# Substitutions in a minibinder against Immunity protein 50

The target was Immunity protein 50 of a Burkholderiaceae polymorphic toxin system.

Target sequence: MNDLKAFNQFHDWYLDTVHVSKESETLTLGLYLQERRALVSFIGINRCALQDFGLQNIVYRIEPLNPGSPQYETAQQILAKAQRWTDSHPSNIARLFSTCGAEVIVEFNSIEITMESADSGEISKAGT

Starting binder sequence: HSRIWASLGGPREVRLTLGDRAVTVPATVTPDPDRDRAYVTIRAESLSDEELNAFMRGPGVVTFPDGTVARADLYRVTQDNITFVAAPLPERR

Computed backbone of the complex, before any changes:
């Protein structure tokens, strides 16, 4: 269903940013490892829960949860305390959990990962 | 300002290289010559999980059918597509 190949690639990355936008219905996680940064955007969110966010958050895994699994049912129980933004009921649930720090649970429609380039200023030369 | 992008647009096979590993994949190339770059989009299943993980940790190289060689930085991943930014290789250290 949501078989994003990069989903499990953030082991040992650090989470330092959580951004929620009601206008775009997104939850964006800012992750880094050394010089590289990634933005993981959950799109079409309706409910989310954030726990234990600290100054250091070391990601163990970001994973989709299988409907009907105990982990999915537990996530639904946690999300039951959250206010819904819309009447939509996305069935996809993902969990970020850490060896140290934050846990994030989010109900969403789709996901997009963007790598922030170290050369975002790119080789646009001053010799215009 | 780079002329290397002028004829590279559209569907073509490209070779993506990281270290001594390489894969040849169909891609759609979208030049952006004003920024001296091109976007190289492949289907997500064209890379193994191991190959994708390697590109998430550092840049590789893309080789186009005309022999042009560029740095390839992973830019975006969705369920369907993986997109790289191709840019001129930096000068050697």
């Amino acid at each position: 269903m949501n078989d994003l190949k990069a989903f499990n690639q953030f082991h040992d990355w650090y989470l330092d940013t959580v951004h929620v936008s009601k206008e775009s219905e997104t939850l964006t996680l800012g992750l880094y490892l050394q010089e590289r940064r990634a933005l993981v955007s959950f799109i079409g969110i309706n409910r989310c829960a954030l726990q234990d966010f600290g100054l250091q958050n070391i990601v163990y895994r970001i994973e989709p949860l299988n409907p009907g699994s105990p982990q999915y049912e537990t996530a639904q129980q946690i999300l039951a305390k959250a206010q819904r933004w819309t009447d939509s009921h996305p069935s996809n649930i993902a969990r970020l959990f850490s060896t140290c720090g934050a846990e994030v649970i989010v109900e969403f429609n789709s996901i997009e990962i963007t790598m922030e380039s170290a050369d975002s200023g790119e080789i646009s030369k001053a010799g215009t | 300002h780079s002329r290397i992008w002028a004829s590279l647009g559209g569907p073509r096979e490209v070779r993506l290289t990281l270290g001594d590993r390489a894969v040849t994949v169909p891609a759609t190339v979208t030049p952006d010559p004003d920024r001296d770059r091109a976007y190289v989009t492949i289907r997500a299943e064209s890379l193994s999980d191991e190959e994708l993980n390697a590109f998430m940790r550092g840049p590789g190289v893309v080789t186009f059918p005309d022999g042009t060689v560029a740095r390839a930085d992973l830019y975006r991943v969705t369920q369907d597509n993986i997109t790289f930014v191709a840019a001129p290789l930096p000068e050697r250290r």

All structures and binding effects were predicted computationally rather than measured.

## 1. R35D, R37I, R76I

In the starting binder, loop residue R35 and strand 3 residue R37 grazed target E122, while R76 on strand 5 formed a salt bridge with target E112. The variant was predicted to be a far weaker binder than this parent. It had no reliable pose, possibly because it lost positive charges facing acidic target residues.

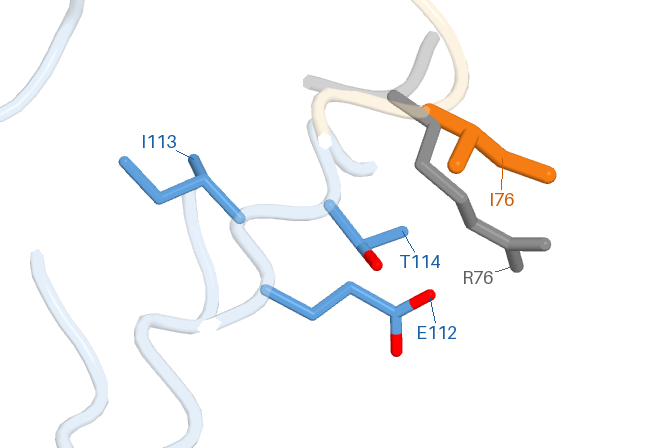
R76I overlaid on the parent's pose near target E112, I113 and T114, with the old side chain gray, the new one orange and target residues blue. These views use one predicted model apiece and draw its polar contacts as dashes; a bond that most other predictions lack is treated as absent in the text.

## 2. N53Q, R57Q

On helix 2, N53 packed against target Q9, and R57 skimmed target W13, L33 and nearby residues. The variant was modelled to be about as good a binder as the parent, which was retained. Q53 still met target Q9, suggesting that either amide suited this site.

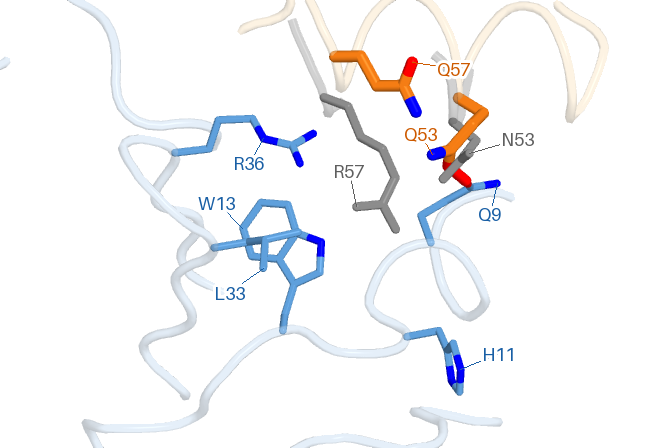
R57Q and N53Q with target Q9, H11, W13, L33 and R36.

## 3. Y75F, R76I, V77F

On strand 5, Y75 and V77 paired their backbones with target M115 and I113, flanking the R76 salt bridge. The variant's complex was predicted to be far looser than the parent's. No dependable pose emerged; the lost bridge or the bulk of F77 may have disturbed the pairing.

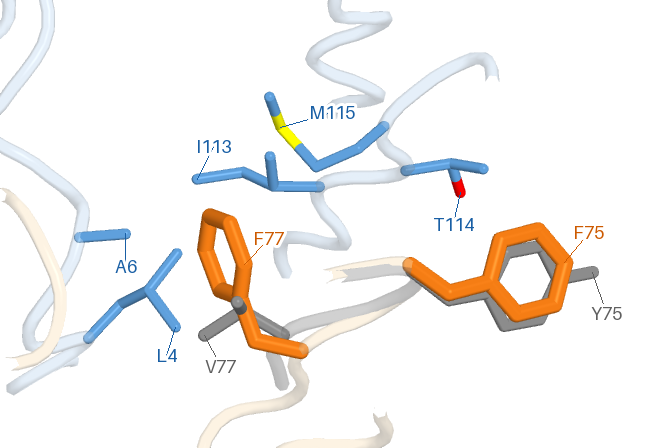
V77F and Y75F overlaid on the parent's pose near target L4, I113 and M115.

## 4. R37K, F55W, L74F

L74 on strand 5 rested against target M115, while R37 and helix 2 residue F55 made only glancing contacts. For predicted binding, the substitutions were detrimental. The binder could not be placed reliably, perhaps because the larger aromatic rings crowded its packing.

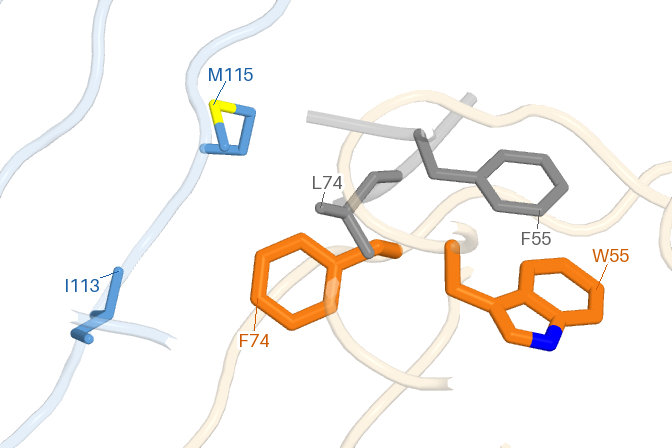
L74F and F55W with target I113 and M115.

## 5. R35L, T78Y, Q79D

T78 on strand 5 packed against target E112. In the loops, R35 grazed target E122 and Q79 the target's N-terminus. With these substitutions, the binder was expected to bind better, and it became the parent.

L35 made no lasting contact, Y78 lay against target E112, and the D79 backbone hydrogen-bonded to target D3. N53 also gained a hydrogen bond to target Q9. The broader tyrosine surface and added bonds plausibly helped, although no substitution was isolated.

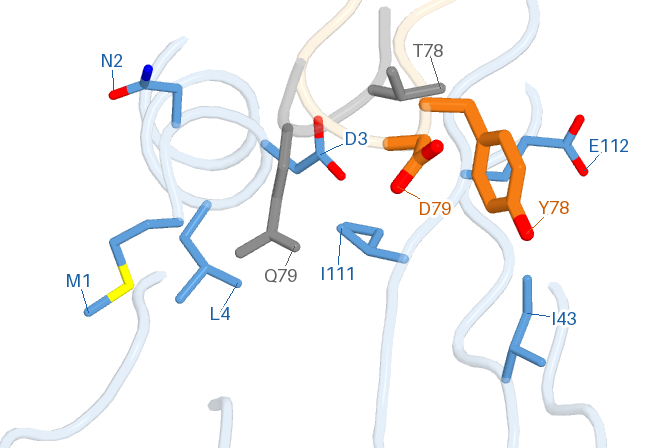
T78Y and Q79D with target N2, D3, I111 and E112.

## 6. D79N, D80R

Both loop aspartates bonded through their backbones to target D3, and D80 also bonded to the backbone of target N2. The variant was predicted to be a weaker binder than the parent. The bonds to target D3 survived, but R80 packed against target M1 and lost the bond to N2. That loss may have outweighed any relief of charge repulsion.

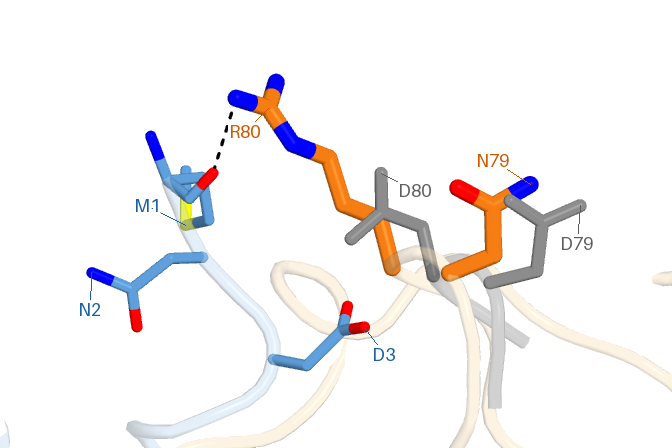
D80R and D79N with target M1, N2 and D3.

## 7. E45S, D79H

Loop residue E45 brushed target N2, and the D79 backbone bonded to target D3. The variant was modelled to be a worse binder than the parent. H79 kept its bond, but N53 lost its hydrogen bond to target Q9. As in design 6, aspartate seemed preferable at 79, possibly because negative charge suits the start of the target's helix.

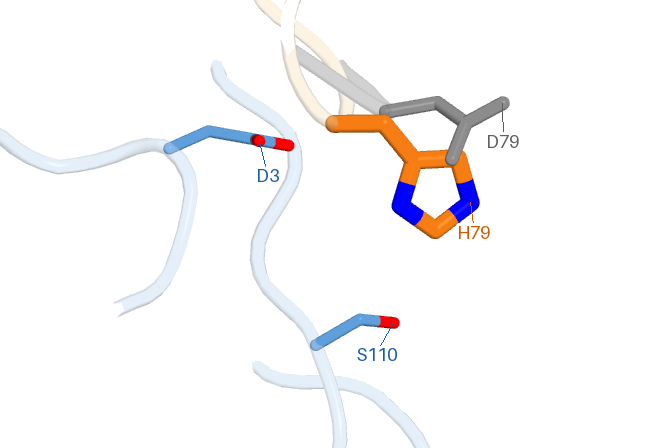
D79H with target D3 and S110.

## 8. D49A, L52M, P59D

On helix 2, D49 lay near target K5, and L52 packed against target A6 and Q9. Loop residue P59 grazed target R36. The resulting complex was predicted to be far looser than the parent's. Without a credible pose, the cause remained unresolved.

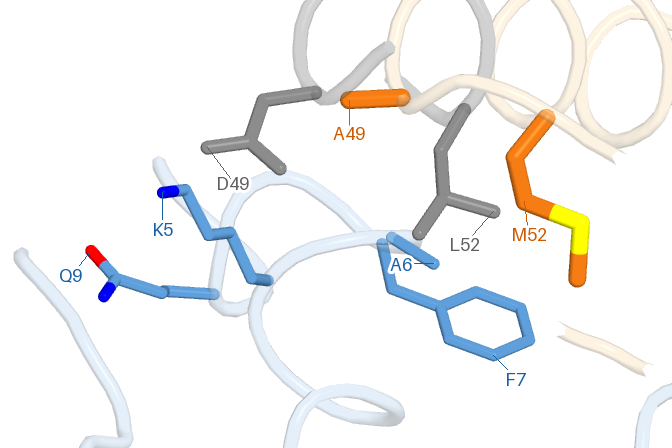
L52M and D49A with target K5, A6, F7 and Q9.

## 9. P59R, V77I

P59 lightly touched target R36, and V77 paired its backbone with target I113. The substitutions were beneficial for computed binding and were carried forward.

R59 formed a salt bridge with target D119 and a hydrogen bond with S117, despite approaching the target's positive R36. I77 added packing against target I113, and R57 settled against target W13 and L33. Either the polar contacts or the fuller hydrophobic packing could explain the gain.

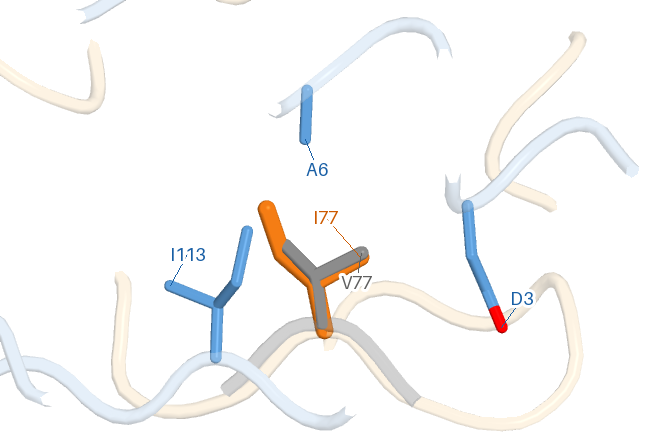
V77I with target D3, A6 and I113.

## 10. E45F, Y75S, D80E

E45 brushed target N2, D80 bonded to it, and Y75 paired with target M115. With these substitutions, the binder was expected to bind about equally well, and the parent stayed. F45 made no lasting contact, while E80 added a bond to target N2. S75 kept the pairing, suggesting that this position worked mainly through its backbone.

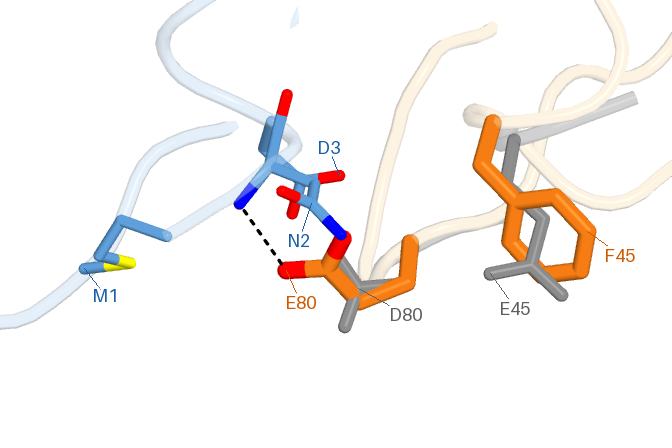
D80E and E45F with target M1, N2 and D3.

## 11. L18I, D73N

L18 on strand 1 had no persistent target contact, and D73 on strand 5 grazed target R36 and S117. The variant was predicted to be a far weaker binder than the parent. Neither new residue engaged the target, and L52, R57 and D80 each lost packing. Lost charge or altered packing within the binder might have been responsible.

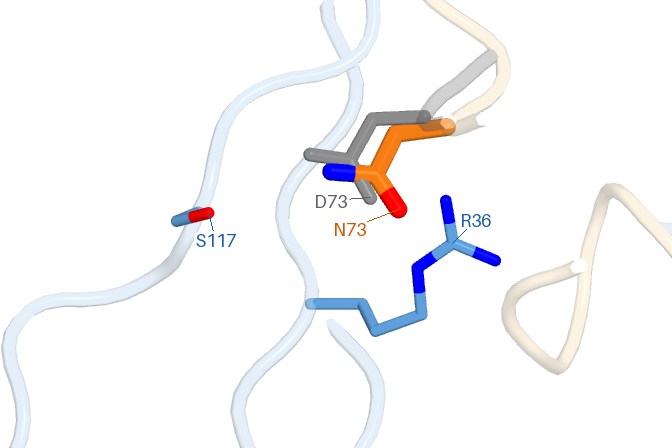
D73N with target R36 and S117.

## 12. R76E, I77E

R76 bridged to target E112, and I77 packed and paired with target I113. The variant was modelled to be a much worse binder than the parent and had no reliable pose. E76 probably repelled target E112, while E77 put a charge at a hydrophobic contact.

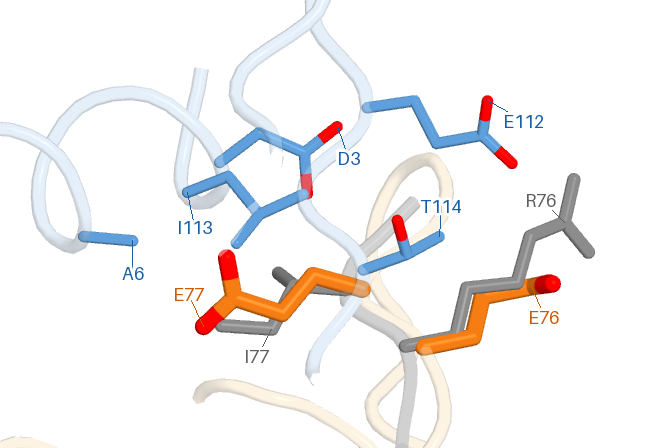
R76E and I77E overlaid on the parent's pose near target D3, E112 and I113.

## 13. R59N, I77F

R59 bonded to target S117 and D119, and I77 packed against target I113. The variant's complex was predicted to be looser than the parent's. N59 lost those bonds, whereas F77 kept its contacts and also reached target A6. Either the lost bonds or an oversized ring could have been costly.

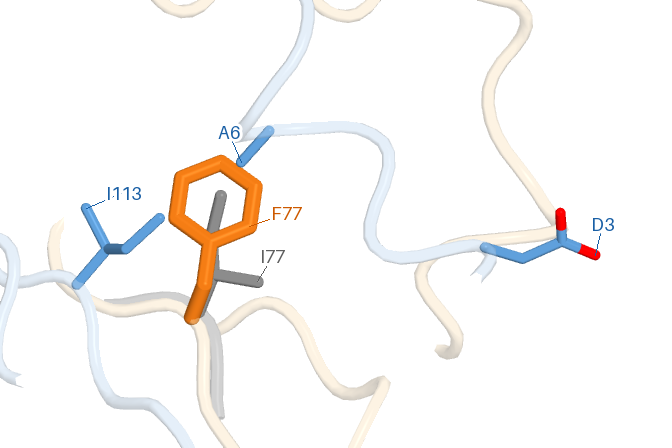
I77F with target D3, A6 and I113.

## 14. D36R, R76G, D79K

Binder D36 on strand 3 had no stable target contact, R76 bridged to target E112, and D79 bonded to target D3. The substitutions were strongly detrimental to predicted binding. The pose shifted, and both interactions disappeared. Glycine may also have made the pairing strand too flexible.

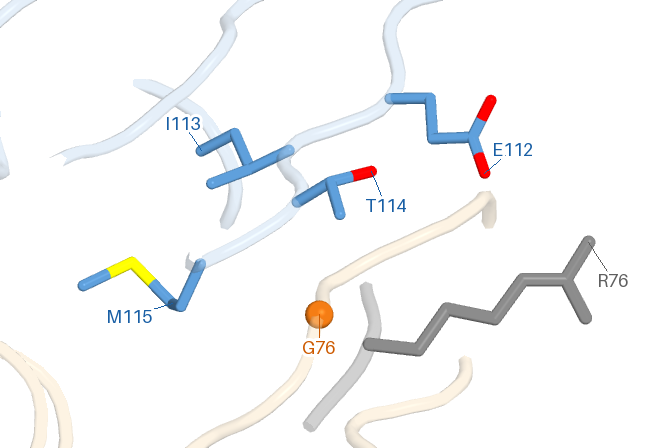
R76G with target E112, I113, T114 and M115.

## 15. L52M, Y78R

L52 packed against target K5 and Q9, and Y78 against target E112. With both replaced, the binder was expected to bind about equally well, so the parent was kept. M52 preserved the packing, and R78 added a salt bridge to target E112, perhaps redundant beside that of R76.

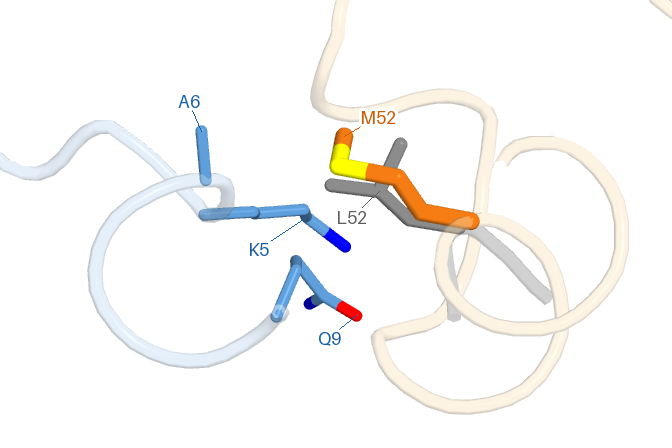
L52M with target K5, A6 and Q9.

## 16. S7A, R59V

S7 on helix 1 had no lasting target contact. R59 bonded to target S117 and D119 but sat near target R36. The variant was predicted to be a stronger binder than the parent and replaced it.

V59 gave up those bonds, while D73 gained a salt bridge with target R36. Removing the neighbouring positive charge may have favored this bridge, and alanine may have stabilized helix 1.

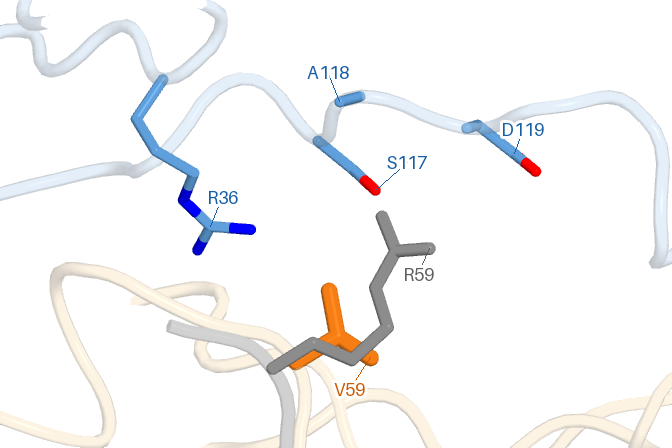
R59V with target R36, S117, A118 and D119.

## 17. E45N, M56D, R71Y

M56 on helix 2 packed against target Q9 and F10. E45 bonded to target N2, and R71 on strand 5 bridged to target E122. The new complex was predicted to be far looser than the parent's, with no dependable pose. Burying aspartate against target F10 was a plausible cause, though the other substitutions could have contributed.

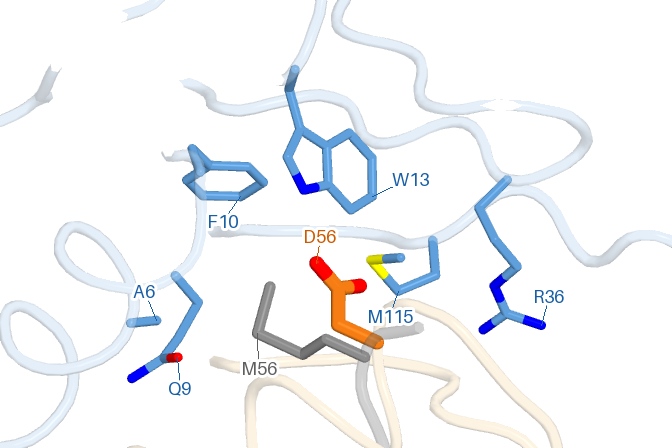
M56D overlaid on the parent's pose near target Q9, F10, W13 and R36.

## 18. H1S, D73N, V85I

D73 bridged to target R36 and bonded to S117, while the binder's terminal H1 and strand 6 residue V85 lacked stable contacts. The substitutions were roughly neutral for computed binding and were not kept.

N73 and I85 packed against target A118, and V59 engaged target I123 and S124, possibly offsetting the lost bridge. This tolerance of D73N pointed toward L18I in design 11, although the parents differed.

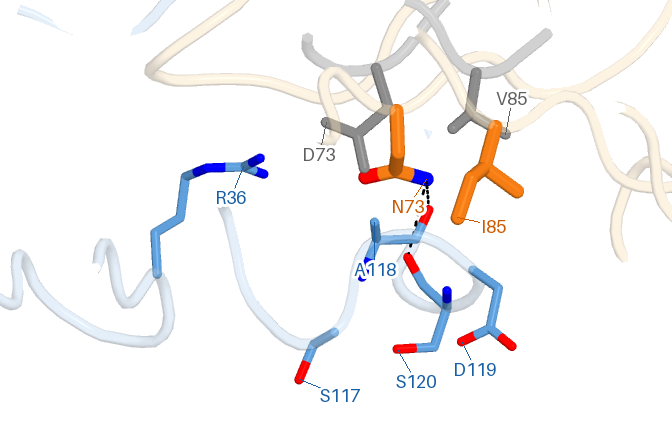
D73N and V85I with target R36, S117 and A118.

## 19. E13T, L35R, E51L

E13 on strand 1, loop residue L35 and E51 on helix 2 all lacked persistent target contacts. With these substitutions, the binder was expected to bind better, and they were retained. The new residues also made no lasting contact, so the interface did not explain the gain. A more positive binder may have suited the acidic target.

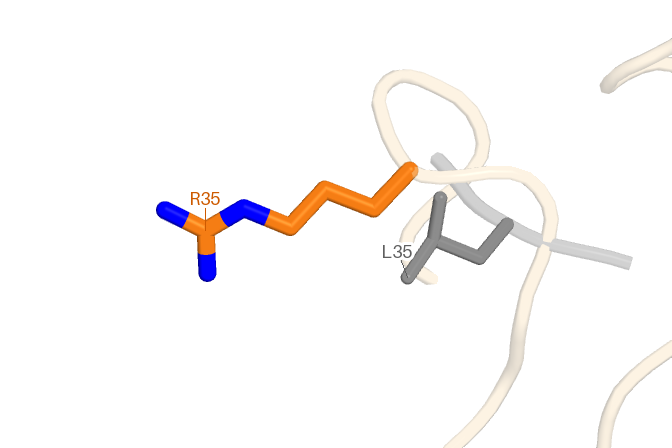
L35R, with no target residue close enough to be drawn.

## Final design and target preferences

Design 19 was the best overall and was predicted to bind far better than the start. It carried S7A, E13T, E51L, P59V, V77I, T78Y and Q79D, with position 35 restored to arginine.

Final sequence: HSRIWAALGGPRTVRLTLGDRAVTVPATVTPDPDRDRAYVTIRAESLSDELLNAFMRGVGVVTFPDGTVARADLYRIYDDNITFVAAPLPERR

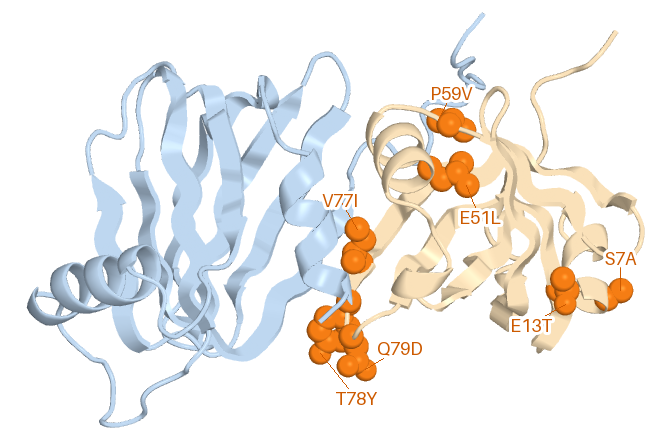
The final complex, with the target pale blue, the binder pale orange and side chains differing from the start as orange spheres.

The predictions favored a binder strand paired with target I113 and M115 through positions 77 and 75. They preferred arginine at 76 opposite target E112 and a medium-sized hydrophobic residue such as isoleucine at 77. Position 78 accepted tyrosine or arginine, followed by aspartate at 79 and an acidic residue at 80 beside the target's N-terminus.

On helix 2, they favored leucine or methionine at 52, an amide at 53 facing target Q9, and methionine at 56 against target F10. In the final model, D73 bridged to target R36, while V59, V61, R71 and L89 packed around target I123.

The predictions disfavored designs that removed R76, placed acids at 56 or 77, put phenylalanine at 74 or 77, or replaced D79. Because substitutions were always made in groups, these preferences remained inferences.